Minibinder variants against a Nudix hydrolase domain-containing protein

The target is a Nudix hydrolase domain-containing protein.

Target sequence: MNSKLHHIVRAVMIKDEKLLVAEYIGHHYFLPGGHVEVGESAENALRRELREELGVNCSIKQFLGVIENQWQAKETLHHEINHIFEIDSNELKSDFTPISKESHLAFHWIDFNKENINCYTIMPTPSVKELLERKLSDELLTFWISNF

Starting binder: MTQLERILSNPQEMQKVSRVLFKTSPKFKKGVEDLAEEFGADSSSKKARKEQDRRFKEYLAEAYREWERNQ

In silico complex, binder last:
């Protein structure tokens, strides 16, 4: 049995009461982000990911916490550690659909409310839903959530 | 420039066509699902992203050509 450890960064960007979400087109929704490369800080990885995916610069507002996730794919156990940051960018407007630089991805502004947090299955579940609900209620303290 | 070439060079048109094909083409849907499983959270390198993008466009082109032939 093989195993893989993933160090991921993900962004929570809220502008004008709308949340930025990514979509693997037709398949699933998730928070924008990606892997931290060796030799790269988590914050710089997130800046690089936003530049690669959307062509924008961003600023880190705060660290929100950690989500741990596991899944089995074929004969490999995947263990994912997600560092979650709240970010902003002056180069994105909430009333304009962002243009993805990657053809398999689309990006959306969705109203940041309890209904949409439940309607959009934003991966990884259920931990992202819990994070967003805490953020919505302004009761968020730095969190550590495991799906296993 | 063919209609397919125009779609592939326009991100917004590609997104529209992709959403339709994901719902109407089992082959395209399977291709996208395979990409998501293979490259999911593990697709961080620049090389992996380019390959994922290339294969996505390839599956889109194949599905679009099949649709065209059936017109």
């Amino acid at each position: 049995m093989n195993s893989k450890l993933h160090h991921i960064v993900r962004a929570v960007m809220i502008k004008d009461e709308k949340l930025l979400v990514a979509e693997y087109i037709g398949h699933h929704y998730f928070l924008p982000g990606g892997h931290v490369e060796v030799g790269e800080s988590a914050e710089n990885a997130l800046r690089r990911e936003l530049r690669e995916e959307l062509g924008v610069n961003c600023s880190i507002k705060q660290f929100l916490g950690v989500i741990e996730n596991q899944w089995q794919a074929k004969e490999t156990l995947h263990h994912e550690i997600n560092h979650i940051f709240e970010i902003d960018s002056n180069e994105l407007k909430s009333d304009f659909t962002p243009i993805s630089k990657e053809s398999h991805l689309a990006f959306h502004w969705i109203d940041f409310n309890k209904e949409n947090i439940n309607c959009y299955t934003i991966m990884p579940t259920p931990s992202v839903k819990e994070l967003l609900e805490r953020k919505l209620s302004d009761e968020l303290l730095t969190f550590w959530i495991s799906n296993f | 420039m063919t209609q397919l070439e125009r779609i592939l060079s326009n991100p917004q048109e590609m997104q529209k066509v992709s959403r339709v094909l994901f719902k109407t083409s089992p082959k395209f849907k399977k291709g996208v699902e395979d990409l998501a499983e293979e490259f999911g959270a593990d697709s961080s390198s620049k090389k992996a992203r380019k390959e994922q993008d290339r294969r996505f466009k390839e599956y889109l082109a194949e599905a679009y050509r099949e649709w065209e032939r059936n017109q």

All structures and binding outcomes here are computed predictions, not measurements.

1. With p.Asp42Ser, the binder is predicted to bind about as well as the starting design, which remains the baseline. Aspartate and serine at this loop position both only graze target His35, so the negative charge seems to contribute little.

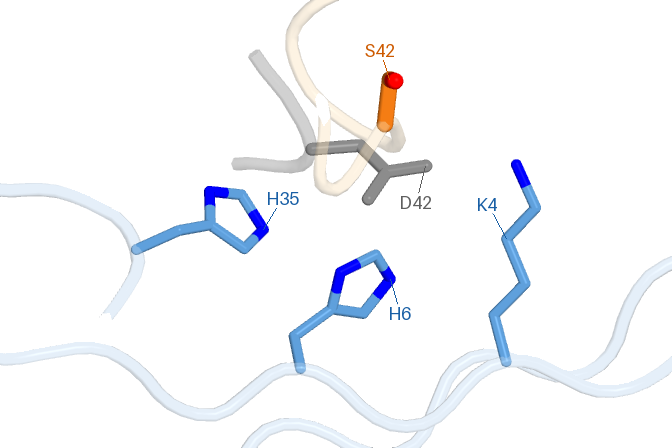
The p.Asp42Ser site, with the old side chain in gray, the new one in orange, and target Lys4, His6 and His35 in blue. Here and below, any dashes link polar atoms that lie close in one sampled model; the text goes by what most predictions agree on, which may be fewer bonds.

2. Together, p.Gln15Arg, p.Val32Ala and p.Arg49Ile appear to leave predicted binding unchanged, and the baseline stands. In helix 4, Ile49 rests against target Glu102 but gives up salt bridges to target Glu49, Glu52, Glu53 and Glu102. In helix 2, Arg15 gains hydrogen bonds to the target backbone at Ser100, Glu102 and Leu105, while Ala32 in helix 3 trades packing against target Tyr24 for a backbone hydrogen bond. The pose shifts and binder Lys46 pairs with target Glu52, so gains may offset losses.

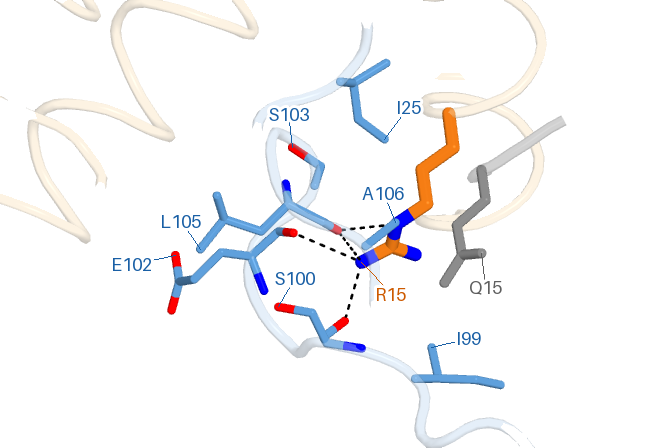
The p.Gln15Arg site with target Ile25, Ser100, Glu102, Leu105 and Ala106.

3. The binder with p.Arg19Met, p.Ala41Leu and p.Gln52His is expected to match the baseline and is set aside. Met19 in helix 2 exchanges a salt bridge to target Glu23 for nonpolar contact with target Ile25, and loop residue Leu41 finds no lasting partner. His52 in helix 4 preserves the hydrogen bond to target Tyr24 and the packing against target His104, suggesting that histidine can stand in for glutamine.

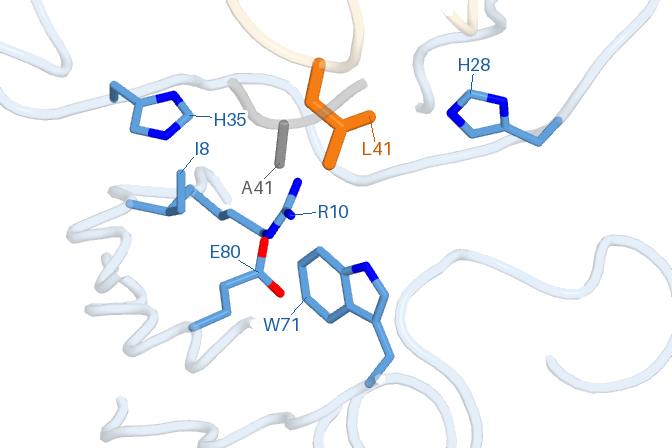
The p.Ala41Leu site with target Arg10, His28, Trp71 and Glu80.

4. When it comes to p.Leu35Phe, p.Arg49Lys and p.Asp53Glu, predicted binding gets worse, and all are dropped. In the baseline, Leu35 in helix 3 brushes target Tyr24, Arg49 bridges the target's glutamates, and Asp53 in helix 4 hydrogen-bonds to target Ser103. The variant cannot be placed reliably. Its charges are conserved, so shape or reach may matter, but no single mutation can be blamed.

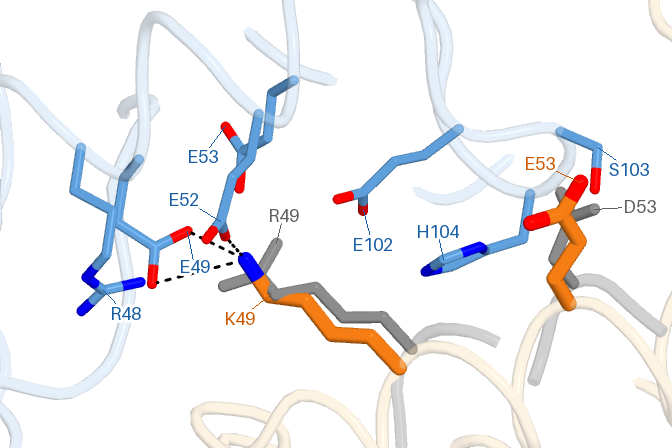
The p.Arg49Lys and p.Asp53Glu sites with target Glu49, Glu52, Glu53, Glu102 and Ser103.

5. Set against the baseline, p.Asp53Leu is inferior in predicted binding and is rejected. Leucine's side chain cannot make aspartate's hydrogen bonds to the backbone and side chain of target Ser103. No dependable pose emerges, but this target loop probably prefers a polar partner here.

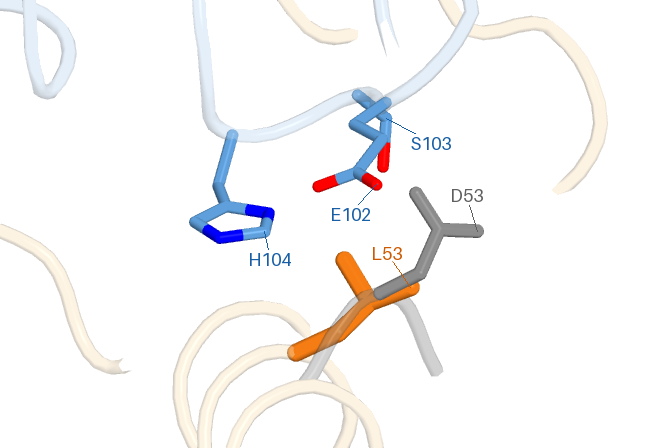
The p.Asp53Leu site with target Glu102, Ser103 and His104.

6. With p.Arg19Lys, predicted binding is about the same, so arginine stays. Both side chains form the salt bridge to target Glu23, which apparently accepts either positive group.

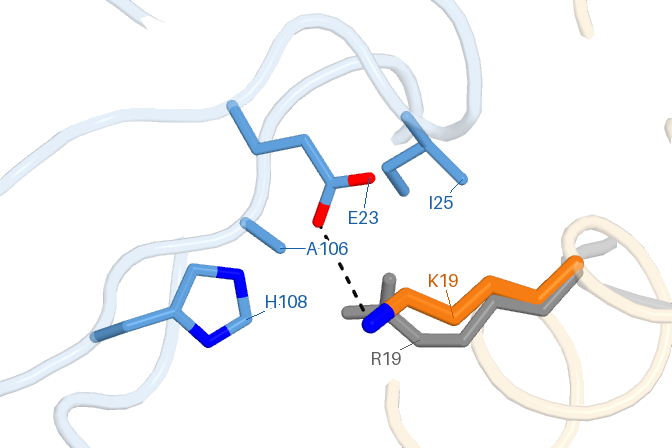
The p.Arg19Lys site with target Glu23, Ile25, Ala106 and His108.

7. The mutation p.Val32Ile appears to have no effect on modelled binding and is not kept. Isoleucine lies against target Tyr24 just as valine does, and its extra carbon finds no new partner.

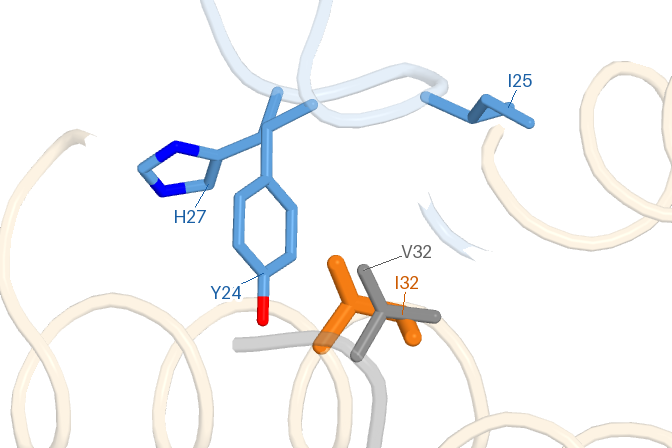
The p.Val32Ile site with target Tyr24, Ile25 and His27.

8. The binder with p.Met14Ala, p.Asp42Gly and p.Asp53Asn is predicted to match the baseline, which stays in place. Ala14 in helix 2 loses most of its contact with target Ser103, and Gly42 skims target His28 and Phe30 instead of His35. Asn53 keeps the hydrogen bond to the backbone of target Ser103, though not to its side chain, and meets target His104. A short, neutral polar residue thus seems tolerable there, at least in this combination.

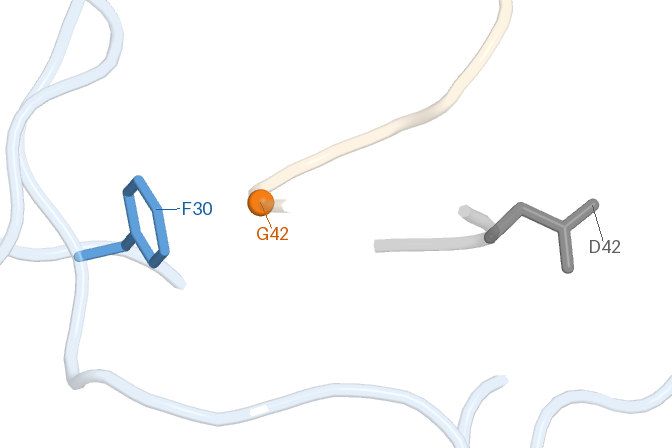
The p.Asp42Gly site with target Phe30, the old binder laid onto the new pose.

9. As for p.Ala36Trp, computed binding stays where it was, as does the baseline. Alanine in helix 3 touches target Tyr24 and His27; tryptophan also reaches target His28 and adds a backbone hydrogen bond to target Tyr24. A large ring evidently fits, and the contacts do not explain why it brings no benefit.

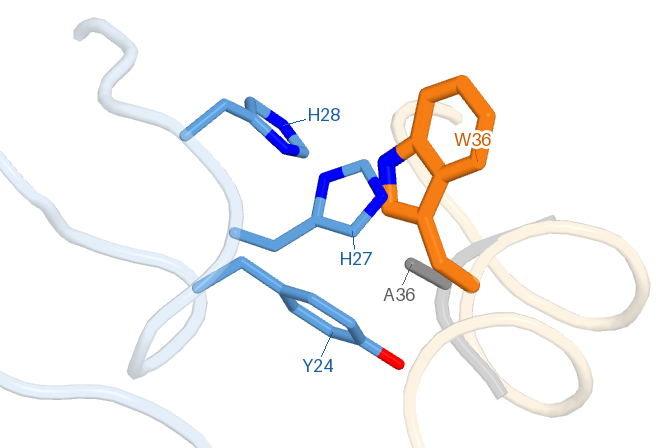
The p.Ala36Trp site with target Tyr24, His27 and His28.

10. Compared with the baseline, the variant with p.Pro11His, p.Gln12Met and p.Phe56Asn is indistinguishable in predicted binding and is not adopted. In helix 2, His11 gains a hydrogen bond to the backbone of target Ser100 and contact with target Lys101, while Met12 loses a faint touch on target Ile99. In helix 4, Asn56 still meets target His104 but replaces packing against target Ser103 with a hydrogen bond, possibly an even trade.

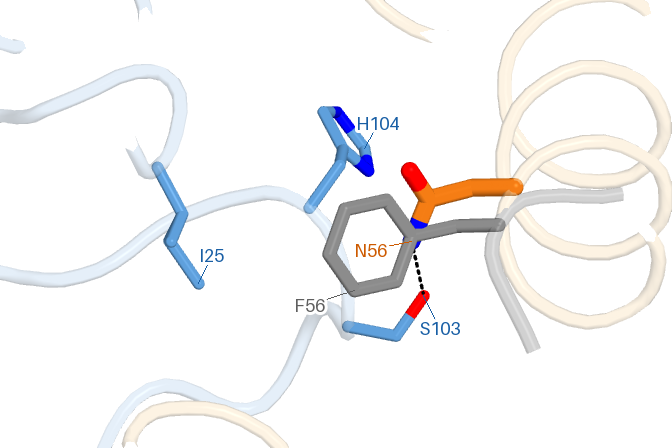
The p.Phe56Asn site with target Ile25, Ser103 and His104.

11. With p.Val32Met, the binder is expected to bind about the same, and valine remains. Methionine keeps the contact with target Tyr24, which binder Leu35 now joins. As in step 7, this aromatic surface seems undemanding about the shape of its nonpolar partner at binder position 32.

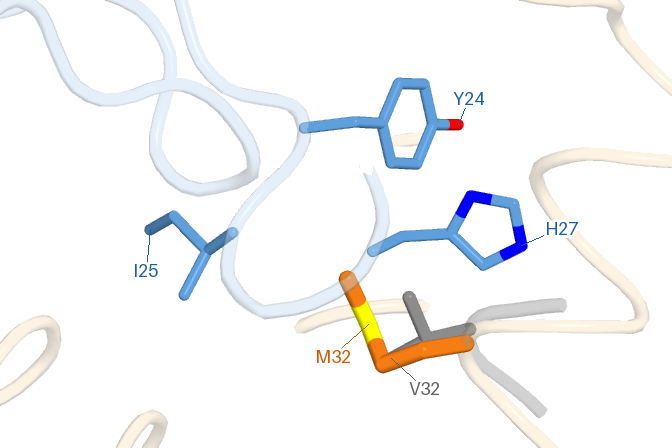
The p.Val32Met site with target Tyr24, Ile25 and His27.

12. The mutation p.Gln52Ser appears to impair predicted binding and is discarded. Glutamine hydrogen-bonds to target Tyr24 and lies against target His104, whereas the variant has no trustworthy pose. Serine is polar but probably too short to span both, as glutamine and histidine do.

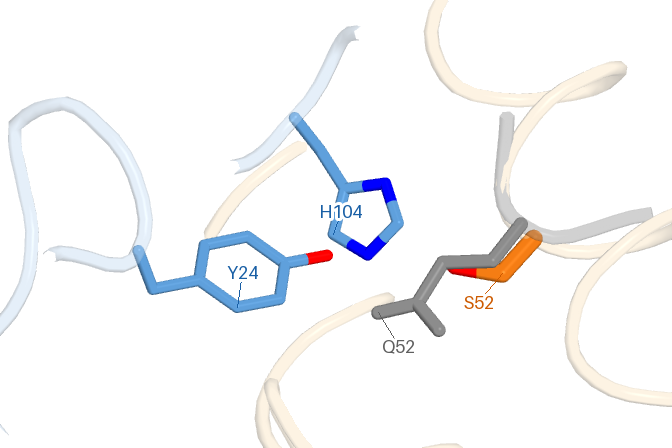
The p.Gln52Ser site with target Tyr24 and His104.

13. The binder with p.Gln15Trp is predicted to underperform the baseline, so glutamine stays. Gln15 fits against target Ile25 and Ala106; the variant's placement is too uncertain to assign contacts. Since flexible arginine is accommodated in step 2, the rigid bulk of the indole is a plausible cause.

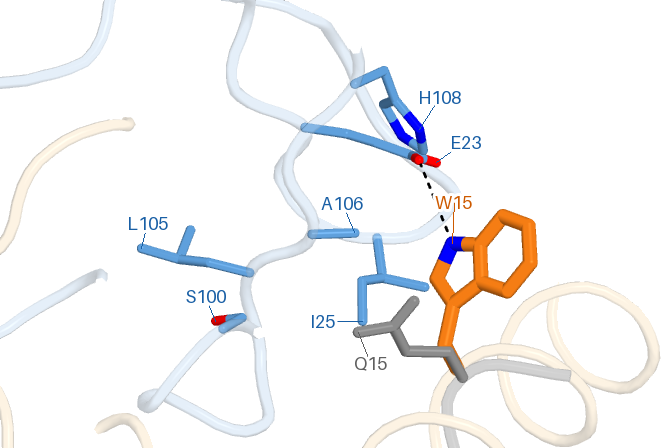
The p.Gln15Trp site with target Ile25, Leu105 and Ala106.

14. When it comes to p.Ala36Val, predicted binding gets better, and this variant becomes the baseline. Valine retains target Tyr24 and His27 and adds His28, while binder Ser44 gains contact with target Gly34 and hydrogen bonds to target His35. Tryptophan reaches the same aromatic patch without benefit, so valine's compact shape or the accompanying loop contacts may make the difference.

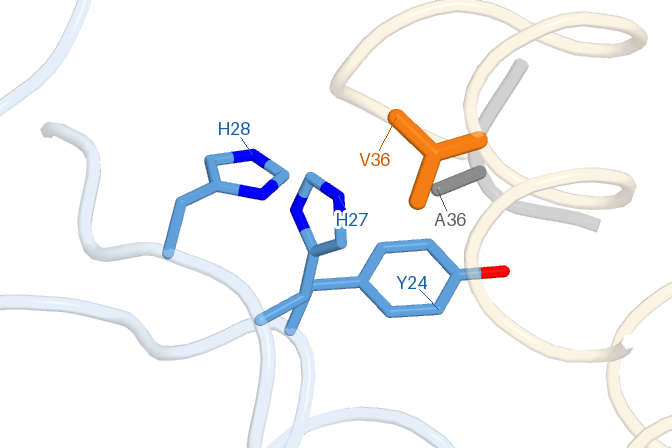
The p.Ala36Val site with target Tyr24, His27 and His28.

15. Set against the Val36 baseline, p.Asp42Gly is far superior in predicted binding and is carried forward. The residue's faint contact moves from target His35 to target Arg10, His28 and Phe30. Binder Asp53 gains packing against target Glu102, and binder Ser44 loses its new contacts. Glycine may let the loop settle differently, though these contacts hardly explain so large a gain. The same mutation brings no net benefit in step 8, so its value probably depends on the surrounding sequence.

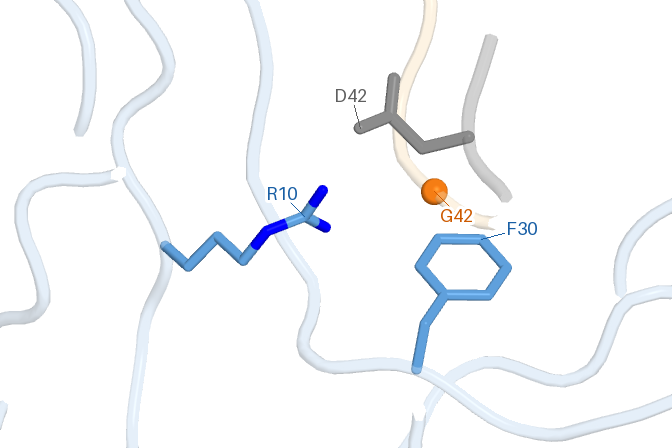
The p.Asp42Gly site with target Arg10 and Phe30, the old binder laid onto the new pose.

16. Together, p.Ser9Ala, p.Met14Ala and p.Glu37Gln appear to improve modelled binding, and all enter the baseline. Position 9 in helix 1 has no steady contact either way, and Ala14 largely lets go of target Ser103. In helix 3, where glutamate only brushes the target, Gln37 hydrogen-bonds through its own backbone to target Trp71 and also bonds to the backbone of target Gln72. Binder Gln15 gains a hydrogen bond to the backbone of target Leu105, while binder Asp53 loses one to the side chain of target Ser103. The credit cannot be divided among the mutations.

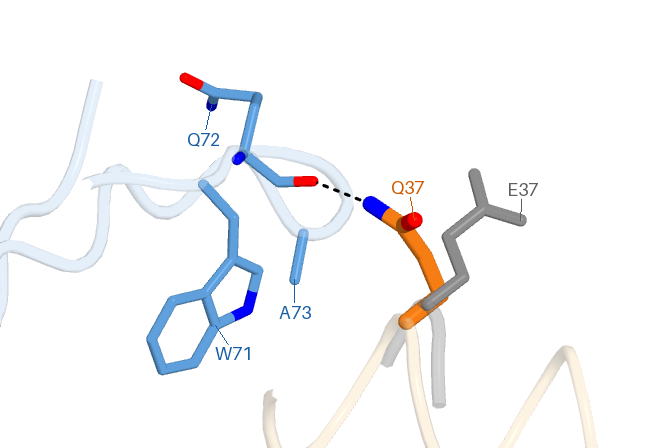
The p.Glu37Gln site with target Trp71, Gln72 and Ala73.

17. The binder with p.Pro11Val, p.Phe22Met and p.Val36Leu is predicted to fall far below the baseline and is rejected. In the baseline, Pro11 meets target Lys101, Phe22 in helix 2 covers target Gly26 and His27, and Val36 sits on target Tyr24, His27 and His28. Altering two neighbours of target His27 may disrupt that packing, but without a reliable pose or separate mutations the cause remains open.

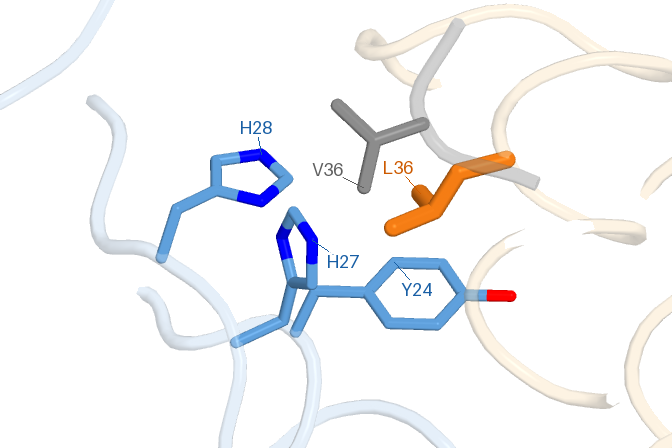
The p.Val36Leu site with target Tyr24, His27 and His28.

18. As for p.Pro11Ala, predicted binding holds level, and proline is retained. Alanine also contacts target Lys101, and binder Gln15 gains a hydrogen bond to the backbone of target Glu102. The proline ring itself seems dispensable.

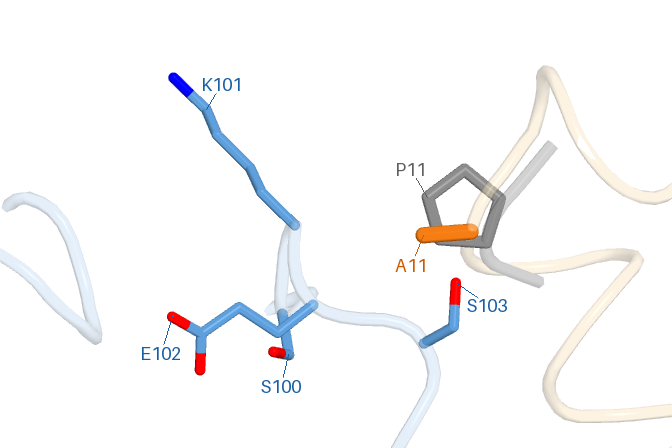
The p.Pro11Ala site with target Ser100, Lys101, Glu102 and Ser103.

19. Compared with the baseline, p.Ser18Gly is superior in predicted binding and is kept. Both residues, in helix 2, only skim target Ile25. Binder Gln15 gains a hydrogen bond to the backbone of target Glu102, but that bond also appears in step 18 without benefit, so the contacts leave the improvement unexplained.

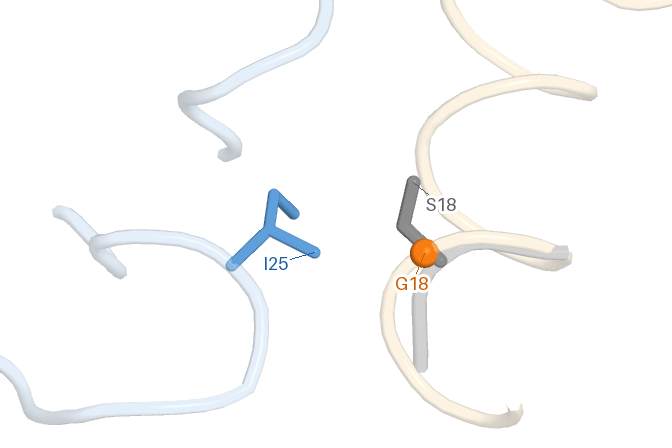
The p.Ser18Gly site with target Ile25.

The best design overall carries p.Ser9Ala, p.Met14Ala, p.Ser18Gly, p.Ala36Val, p.Glu37Gln and p.Asp42Gly. Its interface is confidently modelled, and it is predicted to bind far better than the start.

Final binder: MTQLERILANPQEAQKVGRVLFKTSPKFKKGVEDLVQEFGAGSSSKKARKEQDRRFKEYLAEAYREWERNQ

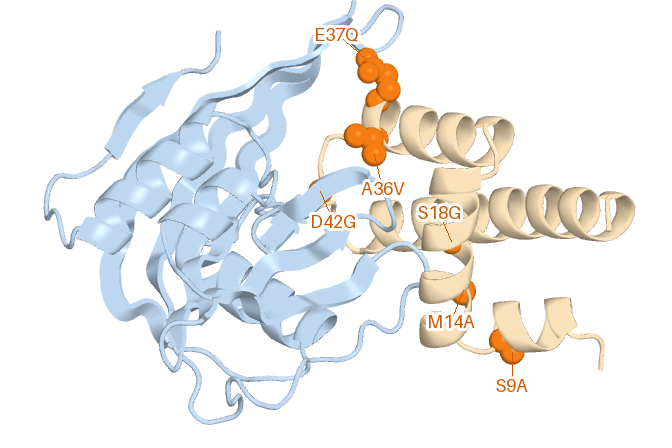
The final complex, with the target in pale blue, the binder in pale orange and side chains that differ from the start as orange spheres.

The predictions favor nonpolar cover for the target stretch from Tyr24 to His28, supplied by binder Phe22, a compact Val36 and a position 32 that accepts valine, isoleucine or methionine. They also favor glycine at binder positions 18 and 42 in this sequence context. In the final loop, binder Ala41 contacts target His28 and Met123, and binder Ser43 hydrogen-bonds to target Arg10 and the backbone of Leu31.

Around that patch, the predictions favor polar side chains of suitable reach: binder Gln15 for the target backbone at Glu102 and Leu105, glutamine or perhaps histidine at position 52 for target Tyr24 and His104, and aspartate or perhaps asparagine at position 53 for target Ser103. Either arginine or lysine at position 19 serves target Glu23. Binder Gln37 engages target Trp71 and Gln72, binder Arg49 the target's glutamate cluster, and binder Phe56 target Ile25, Ser103 and His104, although none is tested alone.

The binder substitutions to avoid are tryptophan at 15, serine at 52 and leucine at 53, along with the combined mutations of steps 4 and 17, which look fairly conservative yet weaken predicted binding.